# Designing a minibinder against an Aha1-like domain

The target is an Activator of Hsp90 ATPase homologue 1/2-like C-terminal domain-containing protein from Alphaproteobacteria.

Target sequence: MRYLILALMFFSAWTTPAQAQSGADEARVTKLESRAFSLSHQVELPASTSEVWAAITSDISGWWDHSFADTPARLFIKAQPGGAFYEYFDEAGQNGVVHARVIYAEADKRLVLDGPLGFNGHAVTIITTWELQPSEQKTRSILTARLSVSGVYQDGWDTALESVWAHFLSGRLKGYLEAGCRGGGPCAAFP

Starting minibinder: SKELRERLKKKAKALAAKLKERQRQGDNSLPTEEELEEFFTPEDLEFFEEAYSYVMFEAFIKN

Backbone model:
């Protein structure tokens, strides 16, 4: 009784033909798992909502310190319906990338972007929402950024996005404004 | 400083190359403390959040 059952258990362990149907040599269709995560980052900034809005729209090259090119970055967010978050790779503006499209803009309050933010060629959707409200003092603001990611992504992307967005907002944007810089573009007080 | 940021970015690219190599083999593990200490000096790591963000940008985002 007990010995026969153990032998039958070993005999059934060799039936794994389902993986043999995988089309590594015969079919090019690969099934992928779709997942989702969201992250948010909130920062208090030493500037009014209108000043923060100006710094995060139009030219942002003074504080956005990563480029997909090796040259000094020229990055812009044109915060209007049909606008974009885009980067030029050269001085003449002939080469570049659109990182996201602006799908909602309410000046001094809310900006929503739809785009891959550099994950080009991946089956992923990223919705980026920036919300501004006055702090207790109207000379200060609270900025909340939220990223919602859906699709096919690799482990580690959530940690990477969290780290990089905290750097952009709490390190660079906040430091830019603390140095007395305004308008988002290059500022000698925050090189 | 601009010089500090350029130094951190250069070292971050070197560590990111190691991370990308193991990603090609299916290993998406994050950089370890030991790996950060291998590529960055203690002086660099006084700016840990900056150095870490550059590594993560180069290794996971800029593809």
């Amino acid at each position: 009784m007990r010995y026969l059952i153990l032998a039958l258990m070993f005999f059934s362990a060799w039936t794994t033909p389902a993986q043999a149907q995988s089309g590594a040599d015969e079919a090019r269709v690969t099934k992928l798992e779709s997942r989702a995560f969201s992250l948010s980052h909130q920062v208090e900034l030493p500037a009014s909502t209108s000043e923060v809005w100006a710094a995060i729209t139009s030219d942002i090259s003074g504080w956005w310190d990563h480029s997909f090119a090796d040259t000094p970055a020229r990055l812009f967010i044109k915060a209007q319906p049909g606008g974009a978050f885009y980067e030029y790779f050269d001085e003449a503006g002939q080469n570049g990338v659109v990182h996201a499209r602006v799908i909602y803009a309410e000046a001094d309050k809310r900006l929503v972007l739809d785009g891959p933010l550099g994950f080009n060629g991946h089956a992923v959707t990223i919705i980026t929402t920036w919300e501004l409200q006055p702090s207790e003092q109207k000379t200060r603001s609270i900025l909340t950024a939220r990223l919602s990611v859906s699709g096919v992504y690799q482990d580690g992307w959530d940690t990477a996005l969290e780290s990089v967005w905290a750097h952009f907002l709490s390190g660079r944007l906040k430091g830019y404004l603390e140095a007395g810089c305004r308008g988002g573009g290059p500022c000698a007080a925050f090189p | 400083s601009k010089e500090l940021r350029e130094r951190l970015k250069k070292k971050a690219k070197a560590l990111a190359a190691k991370l990308k190599e193991r990603q090609r083999q299916g290993d998406n593990s994050l950089p370890t403390e030991e790996e950060l200490e291998e590529f960055f000096t203690p002086e660099d790591l006084e700016f840990f959040e900056e150095a870490y963000s550059y590594v993560m940008f180069e290794a996971f985002i800029k593809n």

All structures and binding effects described here are predicted by computation, not measured in a laboratory.

## Helix 4 and the loop around binder residue 28

The first design carries S53D. Ser53, in the binder's helix 4, rests against the target's His167 and hydrogen-bonds to it. The mutation is predicted to be harmful. Asp53 keeps those contacts and adds the target's His66 as a partner, so the contacts do not explain the loss. Perhaps a charge is costly to bury here.

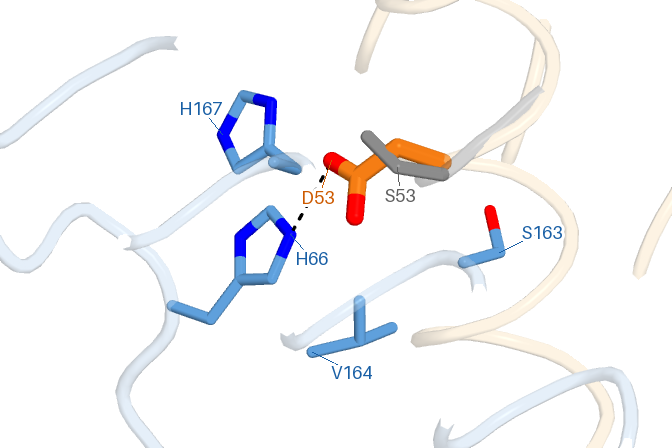
S53D beside the target's His66, Ser163, Val164 and His167, with the old side chain gray, the new one orange and target residues blue. The close-ups each come from a single predicted structure, whose polar contacts are dashed; the text follows the consensus of the predictions, so the two can differ.

Back on the starting design, N28A shortens a binder loop residue that leans on the target's Asp155. This is predicted to be harmful. Ala28 touches the target's Gln154 instead, and a lone methyl group probably offers this polar edge too little.

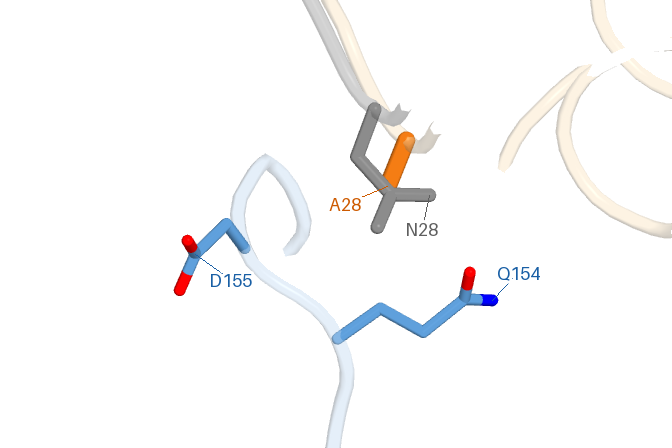
N28A with the target's Gln154 and Asp155.

V55L enlarges a helix 4 residue that has no consistent contact with the target. The prediction is that it is very harmful. The binder no longer settles into a reliable position, so there are no new contacts to interpret. Leucine may upset the binder's own packing, though that is a guess.

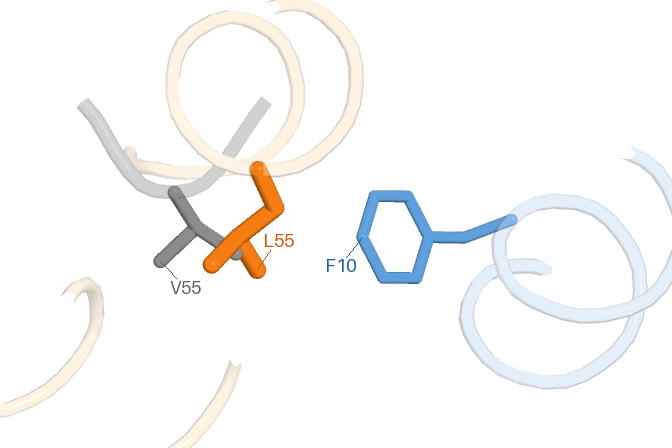
V55L with the target's Phe10.

## Helix 1 and the His167 side of helix 4

R5D + K13N changes the binder's helix 1. Arg5 lies against the target's Arg172, despite their like charges, and hydrogen-bonds to the backbone of the target's Pro191. Lys13 forms a salt bridge with the target's Asp70. Together the mutations are predicted to be very harmful. Neither new residue holds on to the target, and the binder's Lys9 and Tyr54 lose their hydrogen bonds to the target's Asp65. Shorter side chains without positive charge likely suit this partly acidic region poorly, but the blame cannot be divided.

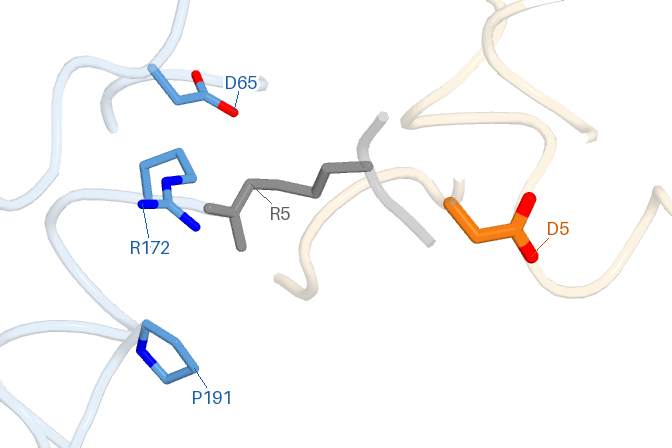
R5D with the target's Asp65, Arg172 and Pro191.

In E50D + Y52F, the binder's Glu50 starts out against the target's His167, and its Tyr52 against the target's Ser163. The pair is predicted to be harmless, with no clear gain either. Asp50 stays on His167 and adds a hydrogen bond, while Phe52 keeps Ser163 and also reaches the target's Thr159. Retaining an acid and a ring seems sufficient. The starting design remains the running best.

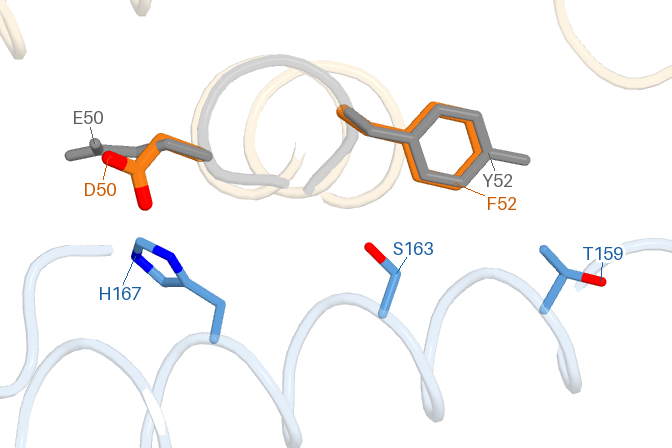
E50D + Y52F with the target's Thr159, Ser163 and His167.

R5M alters only the binder's Arg5, which touches the target's Arg172 and Pro191. It is predicted to be harmful. Met5 finds no lasting partner, and the binder's Lys9 again lets go of the target's Asp65. Methionine is long and removes the like-charge pairing, but its side chain cannot donate a hydrogen bond. Arginine's polar tip therefore appears worth more than any repulsion costs.

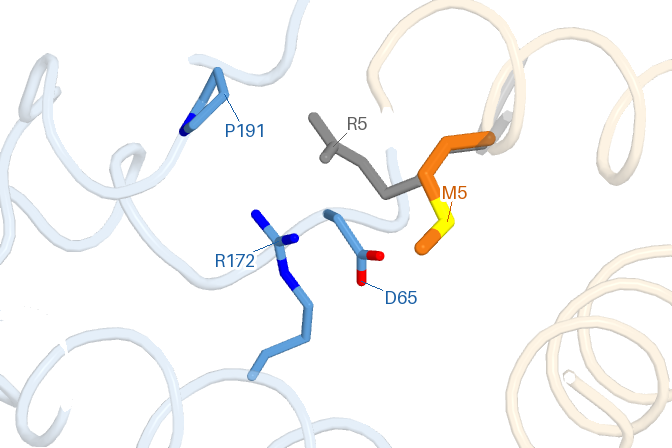
R5M with the target's Asp65, Arg172 and Pro191.

## The hydrophobic face of helix 4

F60I replaces a binder ring that lies over the target's Gly156 and Ala160. The swap is predicted to be harmless but no improvement, and it is not kept. Ile60 retains Ala160 and trades Gly156 for the target's Trp157. The site seems to accept hydrophobic bulk without needing it to be aromatic.

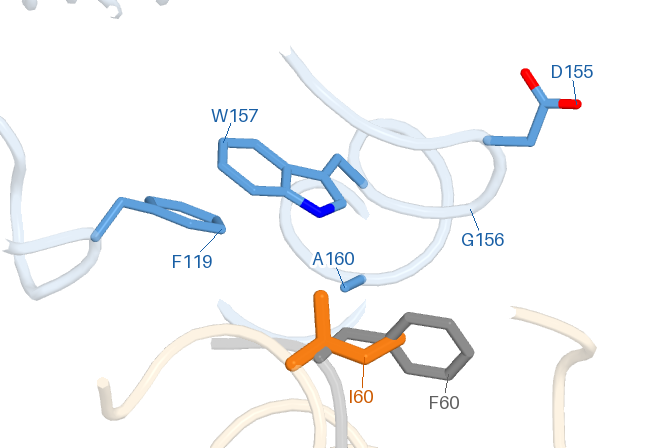
F60I with the target's Phe119, Asp155, Gly156, Trp157 and Ala160.

F57Y adds a hydroxyl to the binder's Phe57, which sits against the target's His66 and Phe68. This mutation is predicted to be helpful, and the design becomes the running best. Tyr57 keeps His66 and meets the target's Val164 in place of Phe68. The binder's Ser53, Tyr54 and Phe60 also gain packing, against the target's Val164, Asp65 and Trp157 respectively. No hydrogen bond appears for the hydroxyl, so the benefit may come from a snugger seating of the whole helix.

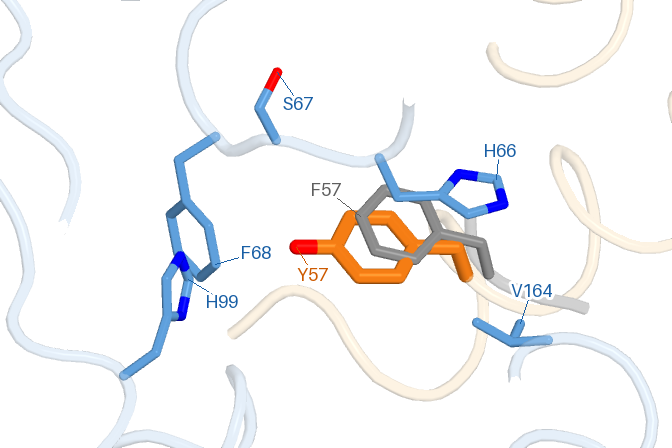
F57Y with the target's His66, Ser67, Phe68, His99 and Val164.

With Tyr57 in place, I61A trims a binder residue nestled among the target's Gly118, Phe119, Ala160, Leu161 and Val164. The predicted effect is very harmful. Ala61 reaches only Gly118 and Phe119, and the binder's Leu30 and Met56 slip off the target's Thr159. Alanine probably leaves a hydrophobic pocket underfilled.

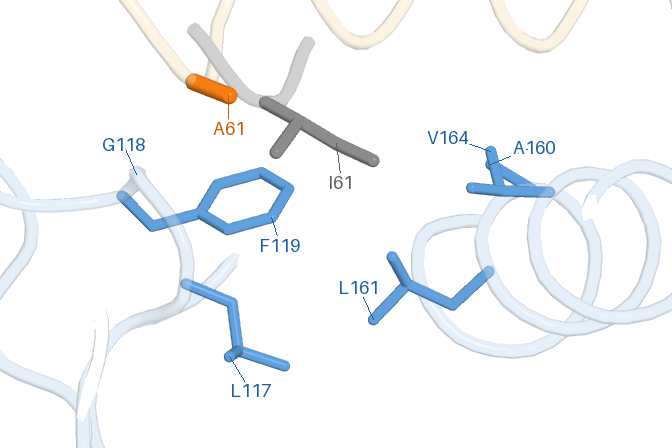
I61A with the target's Leu117, Gly118, Phe119, Ala160, Leu161 and Val164.

Next comes N28Y + Y57W. In the running best, the binder's Asn28 hydrogen-bonds to the target's Gln154 and touches Asp155, while its Tyr57 contacts the target's His66 and Val164. The combination is predicted to be helpful and takes over as the running best. Tyr28 lies against Gln154. Trp57 spreads across the target's His66, Ser67, Phe68 and Gly118 and hydrogen-bonds to the Ser67 backbone. The binder's Ser53 and Asn63 also gain hydrogen bonds, to the target's His66 and Asn120 respectively. An indole, with its broad face and NH donor, plausibly suits these target loops, but neither mutation can be credited alone.

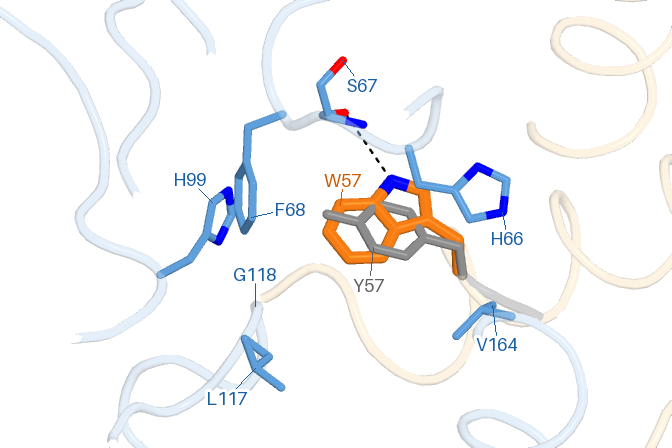
Y57W with the target's His66, Ser67, Phe68, His99, Leu117, Gly118 and Val164.

## The rim and the pocket beside the target's Phe119

On this background, K9R changes a helix 1 lysine that only grazes the target's Asp65 and Asp70. It is predicted to be harmless, without a benefit, so Lys9 stays. Arg9 just brushes Asp65. Exchanging one positive side chain for another probably matters little at so loose a contact.

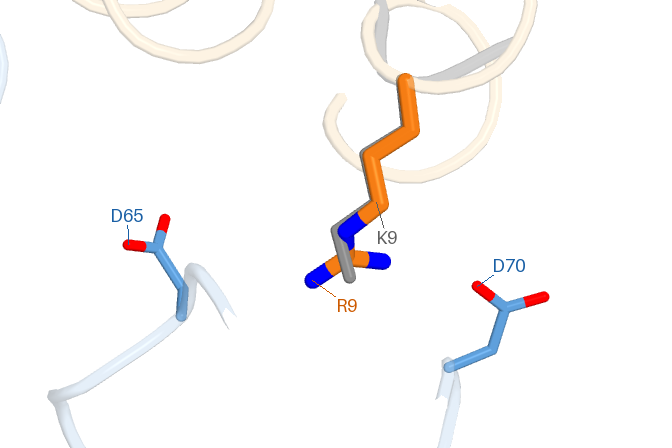
K9R with the target's Asp65 and Asp70.

Y28A removes the binder ring that rests on the target's Gln154. Losing it is predicted to be harmful. Ala28 still touches Gln154, but presumably covers less of it, and the binder's Phe60 comes away from the target's Gly156. Alanine has now fallen short of both asparagine and tyrosine here, which leaves open which of those two is preferable.

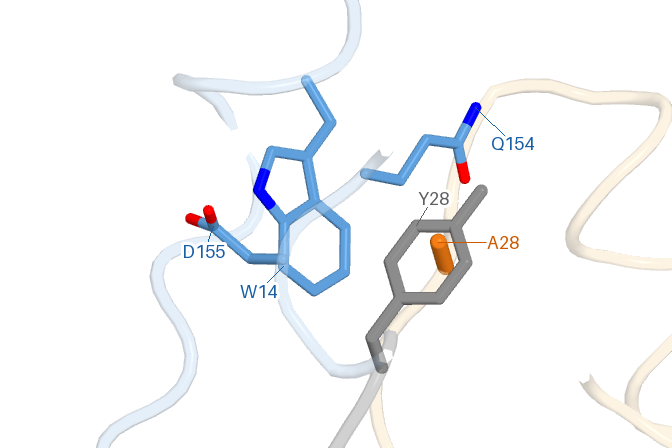
Y28A with the target's Trp14, Gln154 and Asp155.

I61Y puts a ring where the binder's Ile61 currently meets the target's Gly118, Phe119, Ala160 and Val164. This design's mutation is predicted to be very harmful. Tyr61 makes attractive-looking contacts, including hydrogen bonds to the target's Trp165 and the backbone of Leu117. Farther along the helix, however, the binder's Ser53 loses its bonds to the target's His66, and Glu50 leaves the target's His167. Tyrosine likely overfills the pocket and shifts the helix. Taken with the alanine result, this suggests a narrow size preference.

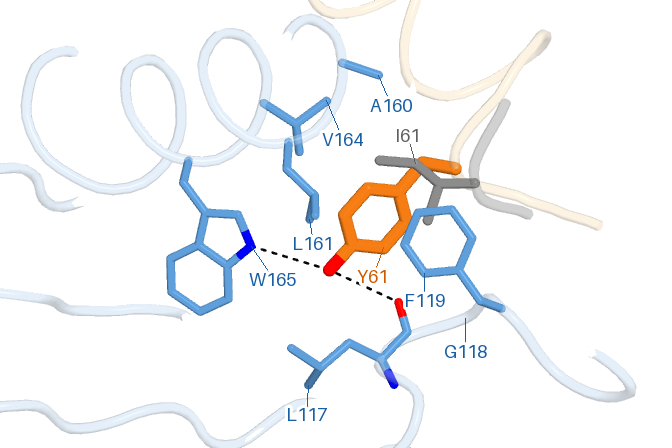
I61Y with the target's Leu117, Gly118, Phe119, Ala160, Leu161, Val164 and Trp165.

Y28H offers the target's Gln154 a smaller ring than the binder's Tyr28 that lies on it. Predicted to be harmless but no better, it leaves the running best unchanged. His28 keeps the packing and adds a hydrogen bond to Gln154. Either polar ring apparently supplies enough surface.

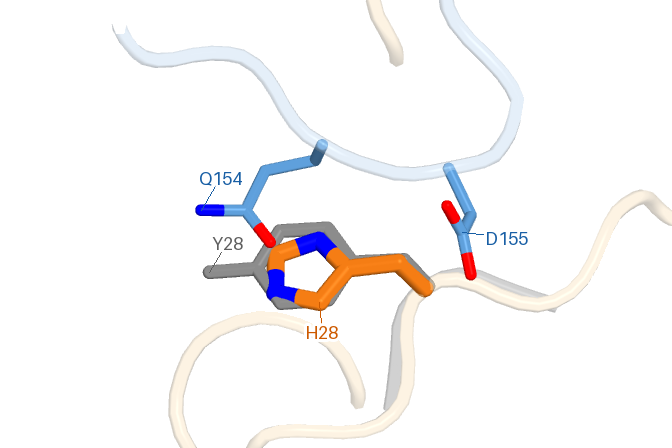
Y28H with the target's Gln154 and Asp155.

L30F enlarges the binder loop residue that rests on the target's Thr159. Here the prediction is very harmful. Phe30 keeps Thr159 and extends to the target's Gly156, which the binder's Phe60 no longer touches. The two rings may compete for space, although this small shift does not fully explain so large a loss.

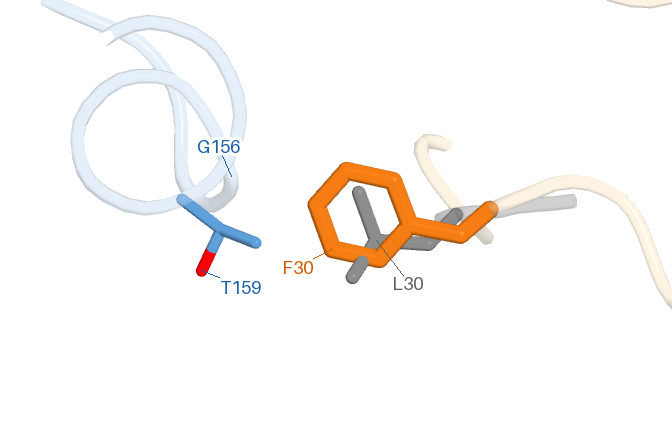
L30F with the target's Gly156 and Thr159.

## What this target wants

The best design overall differs from the start by N28Y + F57W, with position 57 having passed through tyrosine. It is predicted to bind better than the start, with a confidently modelled interface.

Final sequence: SKELRERLKKKAKALAAKLKERQRQGDYSLPTEEELEEFFTPEDLEFFEEAYSYVMWEAFIKN

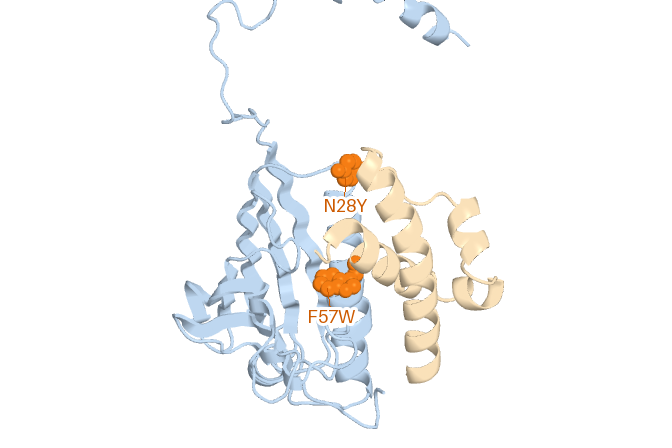
The final complex, with the target pale blue, the binder pale orange and the side chains that differ from the start as orange spheres.

The predictions favor an interface built on the binder's helix 4. Position 57 suits a large aromatic with a polar group, set against the target's His66 and its neighbors. Position 61 needs an isoleucine-sized hydrophobe between the target's Phe119, Ala160 and Val164, while position 60 accepts phenylalanine or isoleucine. Small, neutral Ser53 is favored beside the target's histidines, and conservative changes at binder positions 50 and 52 are tolerated together.

Around that core, the predictions favor a polar ring at binder position 28, leucine at 30 and arginine at 5. Lysine or arginine serves at 9. Keeping Lys13 opposite the target's Asp70 is prudent, although it is never tested alone.

The binder changes they disfavor are alanine at 28 or 61, aspartate at 53, loss of Arg5, and the larger Phe30, Leu55 and Tyr61. As Asp53 and Tyr61 illustrate, a new hydrogen bond does not by itself make a better predicted binder.